User: An arginine sits among aspartates and phenylalanines on a loop-rich patch of bacterial dTDP-4-dehydrorhamnose 3,5-epimerase. What does a nanobody need to engage it?

Target: MQSLDKNQIFESVRTDLFVQNYQKPEQIEGVKIVQFKQFTGEDGTFEDMIRLDDTGHLQLFPDFQLKQINRSKVLAGTVKAWHIHFNQEDLWYVPPEDHMILGLWDTRENSTTKDVKMRVVMGAGMSQWVYVPRGVAHGVVNVNNKTGTIIYLVNQQYDINQPDEYRLSWDKAGKDFWEIKKG

Starting nanobody: QVQLQESGGGLVQPGGSLRLSCSASGSVSDILVMGWYRQALGKQRELVANILKNGDTYYIDSVKGRFTISRDNAKNMVYLQMNSLKPEDTAVYFCNALAAGGGGEGGYEDYWGQGTQVTVSS

Predicted structure:
């Protein structure tokens, strides 16, 4: 079996070679990611996204008290960030046919992961829920060339008199945070 | 389809320990959640603990610190180590799995064992 010696790559290229590092990124305390299967047949696909047990609690997230289900559309190339809730917790889902990056930023003063940021690829052929604790800032960028969908579950209903929806400027974590990584 | 078989129940004194085991067999393609429910005489069945394929766990408050759930994905096994048992823990314990079978139909289904009795009495 023949193979190349590294010296058979000319020097200006050889010196910049690197091996890709697939180490796990740092995780924000309390963020949970649960992946589940999409089932494909001749007539399309099926997802068993989330189930309630006999007492009405979510089987995958039994502590999550579901109060409201939301759908949001995100135009191609659009950033929607940053959102913070003081009491509300979120479960986020992006359909597998869409392609978004969920940004998470731990702004909690007393967290062991204070100021940690995460980027989570959502959709892109995957079916998953991401649990976002209260006090974790979150947002998305739609990296596809078509409008995408977010479905998210919340444990509090919207209250117009005391809204639990606070914002930071989209670029507060740096303008480059939402850029697509060059691979 | 998927078959669940529990073991490890019995009679124990207050403060004692038991270890429940449950095996999943049959045509299994994926087991997303395994867990334990219990039903005391005259009461509705309640979740005790579960463990997801990724290792995430949940416990009801009354068992936190006393019970430990663990899972062996390669063997399709789930275990419940029950320490510091109290009379209030007396119930039939049911193994549950949210699983996809290897048959012709897609989707997850809930599967249940037949239950194992745990009695905590002096």
């Amino acid at each position: 079996m023949q193979s190349l010696d590294k010296n058979q790559i000319f020097e200006s290229v050889r010196t910049d070679l690197f091996v890709q590092n697939y180490q796990k990124p740092e995780q924000i305390e309390g963020v949970k990611i649960v992946q589940f299967k999409q089932f494909t047949g001749e007539d399309g696909t099926f997802e068993d996204m989330i189930r309630l047990d006999d007492t009405g609690h979510l089987q995958l997230f039994p502590d999550f008290q579901l109060k409201q289900i939301n759908r949001s559309k995100v135009l191609a190339g659009t950033v929607k960030a940053w959102h913070i809730h003081f009491n509300q917790e979120d479960l986020w889902y992006v359909p597998p046919e869409d392609h978004m990056i969920l940004g998470l930023w731990d702004t909690r003063e007393n967290s062991t992961t204070k100021d940690v940021k995460m980027r989570v690829v959502m959709g892109a052929g995957m079916s998953q829920w991401v649990y976002v604790p209260r006090g974790v800032a979150h947002g998305v960028v739609n990296v596809n060339n078509k409008t995408g969908t977010i479905i998210y579950l919340v444990n509090q209903q919207y209250d117009i008199n005391q809204p639990d929806e606070y914002r930071l400027s989209w670029d507060k974590a740096g303008k480059d945070f939402w850029e697509i990584k060059k691979g | 389809q998927v078959q669940l078989q529990e073991s490890g129940g019995g009679l124990v004194q207050p403060g004692g320990s038991l270890r429940l085991s449950c095996s999943a067999s049959g045509s299994v393609s994926d087991i997303l959640v395994m867990g334990w429910y219990r039903q005391a005489l005259g009461k509705q069945r309640e979740l005790v603990a579960n463990i997801l394929k990724n290792g995430d766990t949940y416990y009801i408050d009354s068992v936190k610190g006393r019970f430990t759930i663990s899972r062996d994905n390669a063997k399709n096994m789930v275990y419940l180590q029950m320490n510091s048992l109290k009379p209030e823990d007396t119930a039939v314990y049911f193994c549950n799995a949210l699983a996809a079978g290897g048959g012709g139909e897609g989707g997850y289904e809930d599967y249940w064992g037949q239950g194992t009795q745990v009695t905590v009495s002096s």

Reply: Every structure and binding effect here is predicted by computation, not measured in a laboratory. Numbering runs sequentially along each chain, without an antibody scheme. Each step edits the best binder so far, called the current lead.

User: The first edit is T57I, in CDR2, where the threonine has no lasting target contact. Would it be preferred over the starting design?

Reply: Yes, it is predicted to bind better and becomes the current lead. The isoleucine makes no steady contact either, so contacts do not explain the gain.

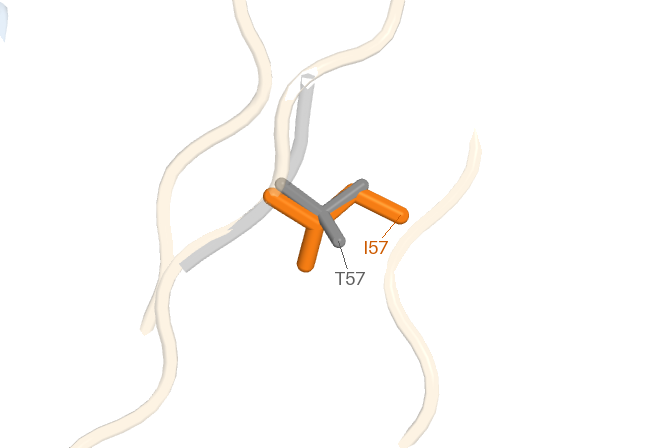
T57I, with no target residue near enough to draw; close-ups show old side chains gray, new ones orange and target residues blue. Dashes in these pictures mark polar contacts in a single prediction; only those that persist from model to model count as bonds in the text.

User: Binder D56 grazes target K32 and V34, and binder L98 rests on target R51. How would you describe the impact of D56E with L98A?

Reply: Strongly negative, most likely, with no reliable pose predicted. Alanine may be too short to cover the arginine's hydrocarbon stem, though the edits are not separated.

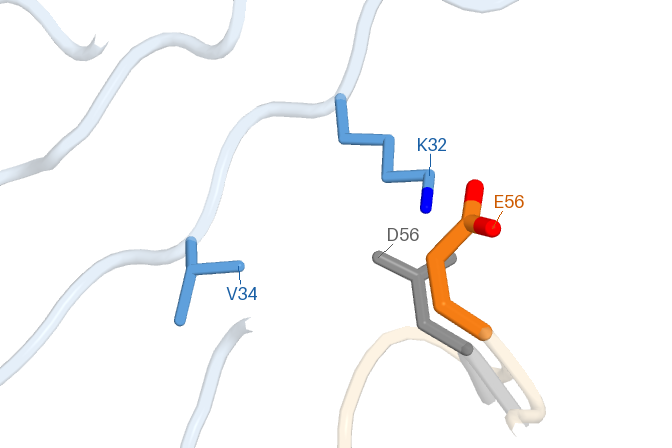
D56E beside target K32 and V34.

User: Next come L98E and Y108H. Binder Y108, in CDR3, lies against target F36, K37, F39 and D48, with hydrogen bonds to the K37 backbone and, through its own backbone, to R51. Stronger or weaker than the current lead?

Reply: Far weaker in the prediction, with no dependable placement. Histidine may fill the tyrosine's niche poorly, and glutamate's possible attraction to target R51 does not rescue the pair.

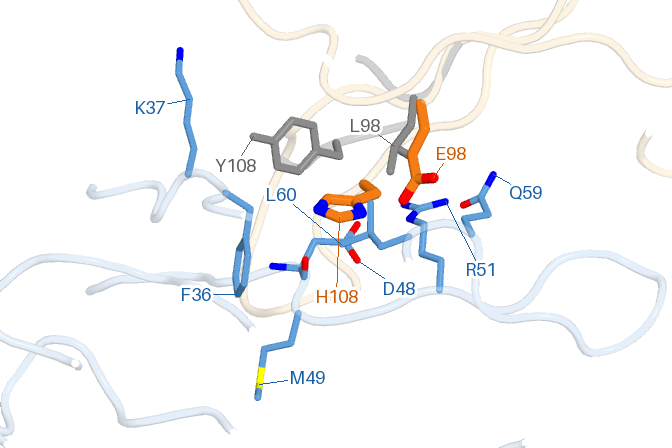
Y108H and L98E laid onto the earlier design's pose, near target F36, K37, D48 and R51.

User: Binder L32 and L52 both meet target L60, and L52 also meets target V34. Would L32R with L52V be preferred?

Reply: No, the current lead is expected to bind far better, and the variant's pose is unresolved. Adding charge while shortening a neighbour plausibly spoils this hydrophobic patch.

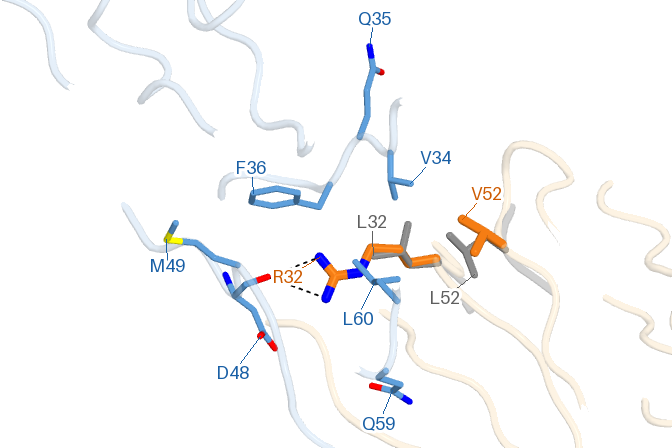
L32R and L52V near target V34, F36 and L60.

User: In CDR1, binder S29 brushes target K37, and binder D30 leans on it. What is the impact of S29R with D30L?

Reply: Very negative, most likely; no convincing complex is modelled. Adding a positive charge and removing a negative one beside a lysine may be unfavorable.

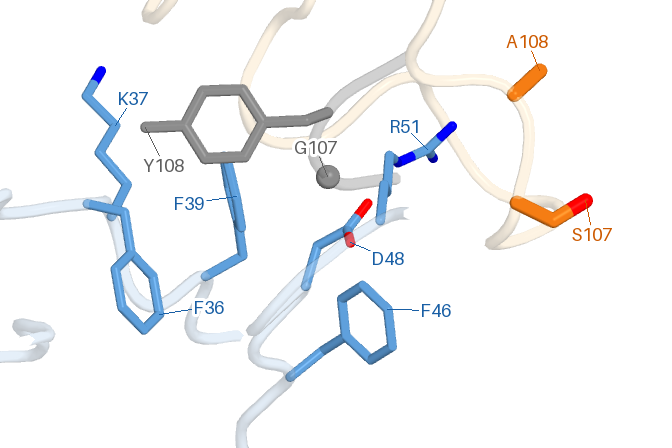
D30L and S29R around target K37.

User: L52I alters the contact with target V34 and L60, while E109Q changes a residue skimming target R51. Would this variant be preferred?

Reply: Yes, it is predicted to bind better, and both edits join the current lead. Both positions keep their contacts. Binder L32 gains packing with target F36 and binder N54 with target V34, while binder N50 loses its hydrogen bond to the target Q59 backbone. Isoleucine's branching may suit the patch, but E109Q could also contribute.

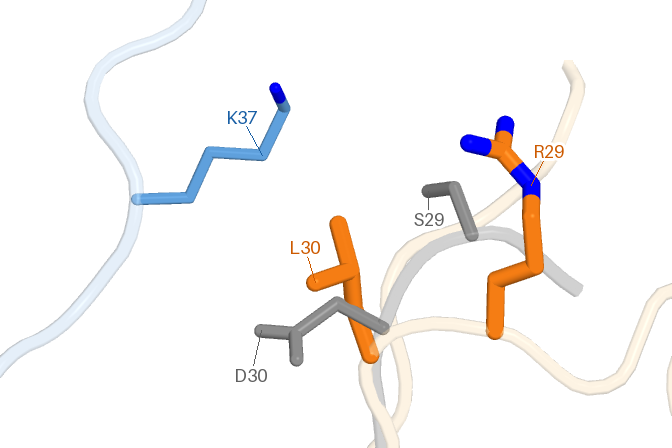
L52I beside target V34, Q59 and L60.

User: Binder V33 lightly touches target Q59 and L60. Binder Y58 hydrogen-bonds to target K32 and lies on P62 and D63. How do V33T and Y58I affect binding?

Reply: Negatively, most likely. In the model, T33 keeps its light contacts, but I58 retains only target P62. Binder D56 gains a salt bridge to target K32, and binder Y37 loses its hydrogen bond to target D53. Losing the tyrosine's ring and hydroxyl is a plausible cause.

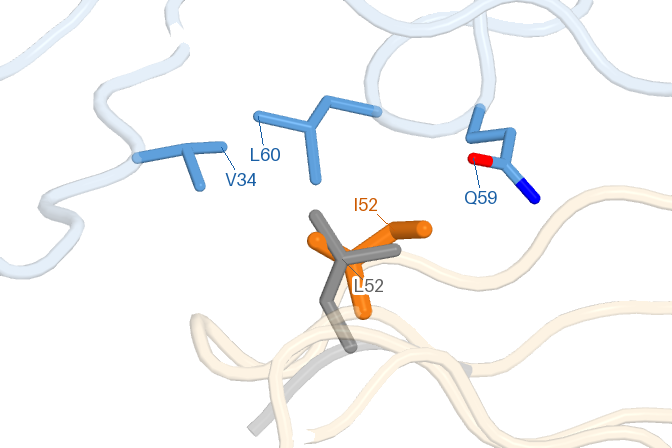
L52I, the edit inherited by this variant, with target V34, Q59 and L60.



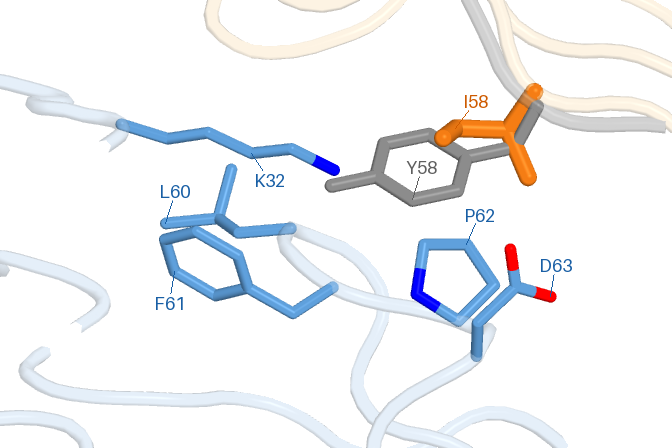
Y58I near target K32, P62 and D63.

User: Binder A100 sits against target F39. Is A100M a stronger binder or a weaker one?

Reply: Neither; predicted binding is about the same, so alanine stays. Methionine meets target K37 instead, binder S29 gains a backbone hydrogen bond to that lysine, and binder Y108 loses target F39. These changes may cancel.

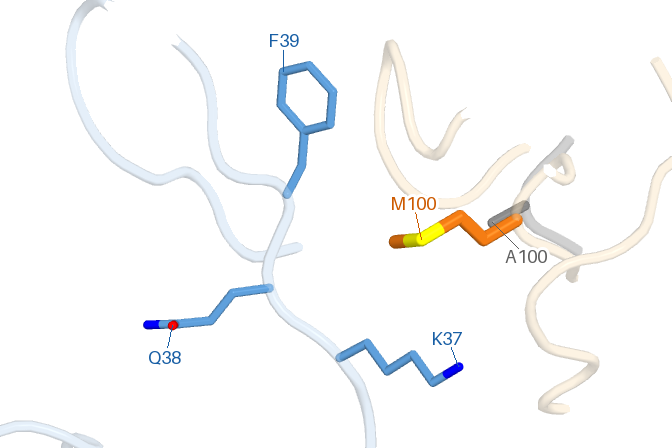
A100M beside target K37, Q38 and F39.

User: Binder L98 now touches target R51 and Q59, and Y108 occupies its niche by target F36 and F39. Would L98V with Y108S be preferred?

Reply: No, the current lead is computed to bind far better. No trustworthy pose emerges, perhaps because both smaller side chains leave gaps.

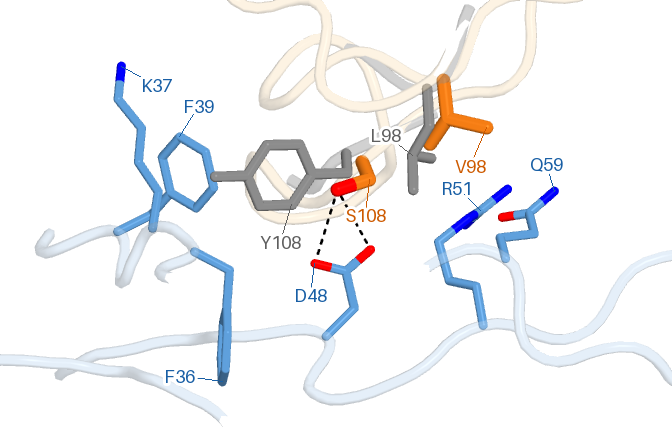
Y108S and L98V near target F36, F39, R51 and Q59.

User: Binder L32 contacts target F36 and L60, and binder D56 rests on target K32. What is the impact of L32F with D56E?

Reply: Negative, most likely. Modelled F32 adds target V34, E56 keeps target K32, and binder N50 regains its hydrogen bond. However, binder D30, Y37 and N54 lose contacts with target K37, D53 and V34, respectively. The bulkier ring may displace its neighbours.

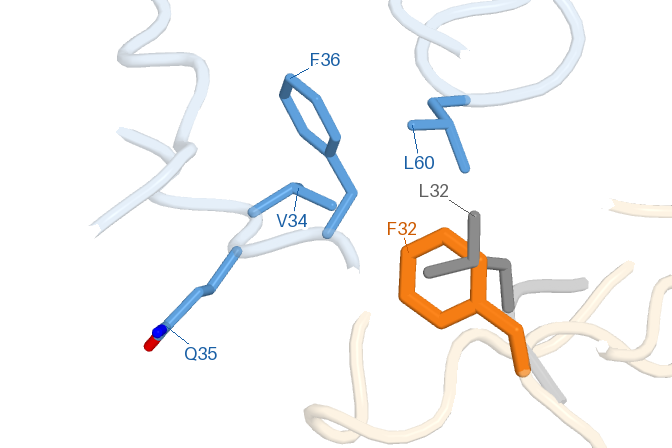
L32F among target V34, Q35, F36 and L60.

User: Y58A alone trims the tyrosine spanning target K32, P62 and D63. Stronger or weaker?

Reply: Weaker, as predicted here. Alanine keeps only target P62. Binder N50 recovers its hydrogen bond, but binder N54 and L98 lose packing with target V34 and Q59, respectively. This isolated edit suggests that the tyrosine's reach matters.

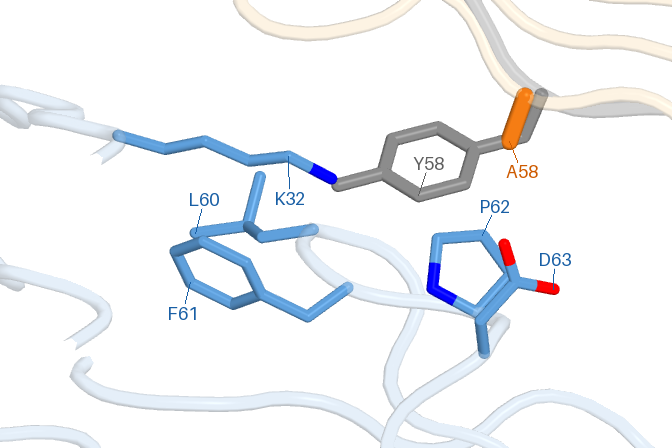
Y58A near target K32, P62 and D63.

User: Binder D110 forms a salt bridge with target R51 and a hydrogen bond with Q59. Would D110Q be preferred, together with Y108P in the niche by target F36?

Reply: No, predicted binding is much better for the current lead, and the variant has no settled pose. Proline removes the aromatic ring and a backbone hydrogen-bond donor, which may disrupt the loop's fit.

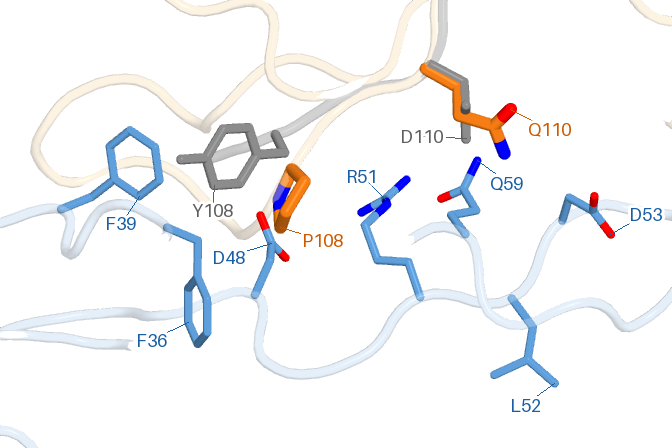
Y108P and D110Q laid onto the earlier design's pose, near target F36, D48, R51 and Q59.

User: Binder G107 skims target F39, F46 and D48, beside the niche that Y108 fills. How would you describe G107S with Y108L?

Reply: Strongly negative, most likely, with no credible complex predicted. Leucine's hydrophobicity may not replace a flat ring and hydroxyl, and serine may restrict the loop.

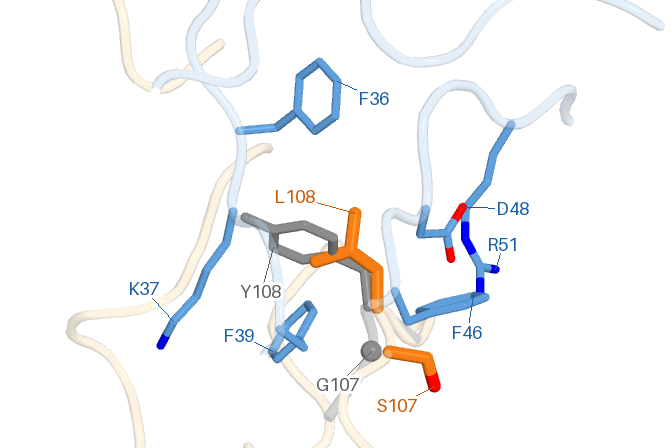
Y108L and G107S near target F36, F39, F46 and D48.

User: V33A shortens a residue grazing target Q59 and L60, and D110N neutralizes the partner of target R51 and Q59. Stronger or weaker?

Reply: A stronger binder in the prediction, so both edits enter the current lead. N110 loses the salt bridge but keeps its hydrogen bond to target Q59, and A33 brushes only target L60. Binder Y37 switches its hydrogen bond from target D53 to Q59, binder N50 bonds to the Q59 backbone, and the binder S29 backbone bonds to target K37. Binder L98 leaves target R51. A better fit around target Q59 may outweigh the losses, though neither edit can claim sole credit.

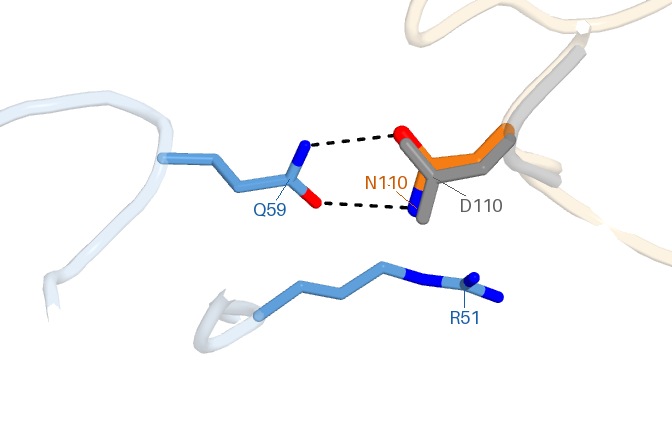
D110N beside target R51 and Q59.

User: Binder L98 lies against target Q59, and binder N110 hydrogen-bonds to it. Would L98N with N110T be preferred?

Reply: No, the current lead is expected to bind far better. N98 hydrogen-bonds to target Q59, but T110 only grazes it and target R51. Binder Y37 swings back to target D53, and binder K53 loses its bond to the target Q35 backbone. The new polar contact apparently cannot replace the lost packing and bonds.

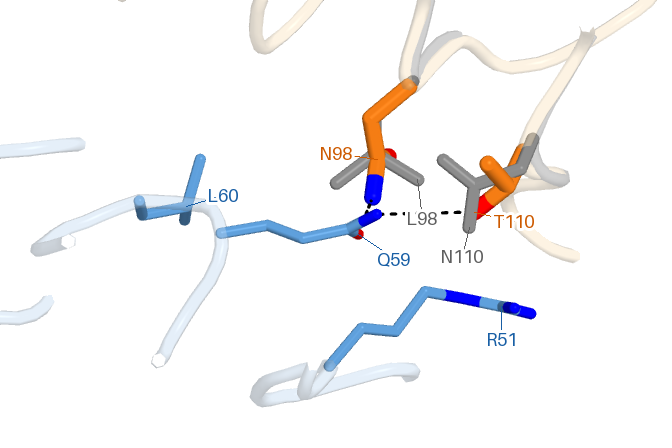
L98N and N110T near target R51, Q59 and L60.

User: Binder Y58 still bonds to target K32 and covers P62 and D63. What is the impact of Y58W?

Reply: Negative, most likely. The modelled tryptophan keeps the packing but hydrogen-bonds to target D63 instead of K32, while binder Y37 gains a bond to target D53. Isoleucine, alanine and tryptophan all lose the bond to target K32, suggesting that tyrosine's hydroxyl matters.

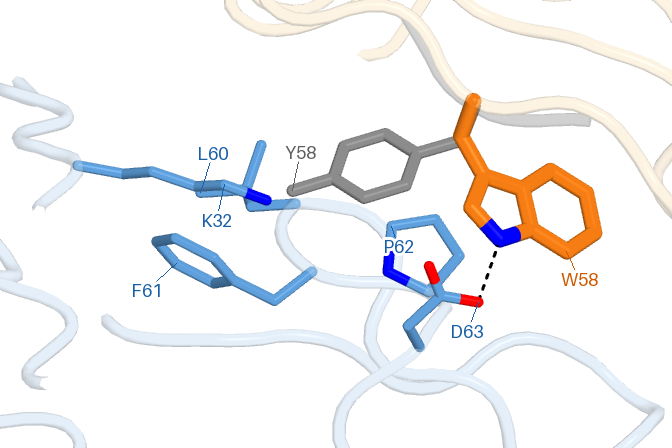
Y58W near target K32, P62 and D63.

User: Which design comes out best overall?

Reply: The one carrying V33A, L52I, T57I, E109Q and D110N. It is predicted to bind far better than the start, with a confidently modelled interface.

Final nanobody: QVQLQESGGGLVQPGGSLRLSCSASGSVSDILAMGWYRQALGKQRELVANIIKNGDIYYIDSVKGRFTISRDNAKNMVYLQMNSLKPEDTAVYFCNALAAGGGGEGGYQNYWGQGTQVTVSS

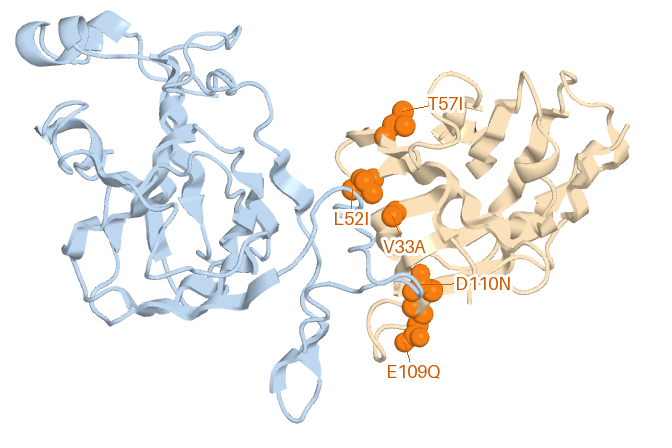
The final complex, with the target pale blue, the binder pale orange and side chains that differ from the start as orange spheres.

User: What does this target want from a binder?

Reply: The predictions favor tyrosine at binder 108, against target F36, F39 and D48, and at binder 58, spanning target K32, P62 and D63. Between them, they favor medium-sized aliphatic side chains, binder L32 and I52, over target V34, F36 and L60. Around target Q59, they favor packing from binder L98 and neutral hydrogen-bond partners at binder Y37, N50 and N110, with a small residue at 33. A salt bridge to target R51 appears dispensable.

They argue against replacing binder Y58, adding charge or bulk at binder 32, or making CDR1 more positive beside target K37. Above all, they discourage replacing binder L98 or Y108: neither is edited alone, but every variant changing either is predicted to bind far worse.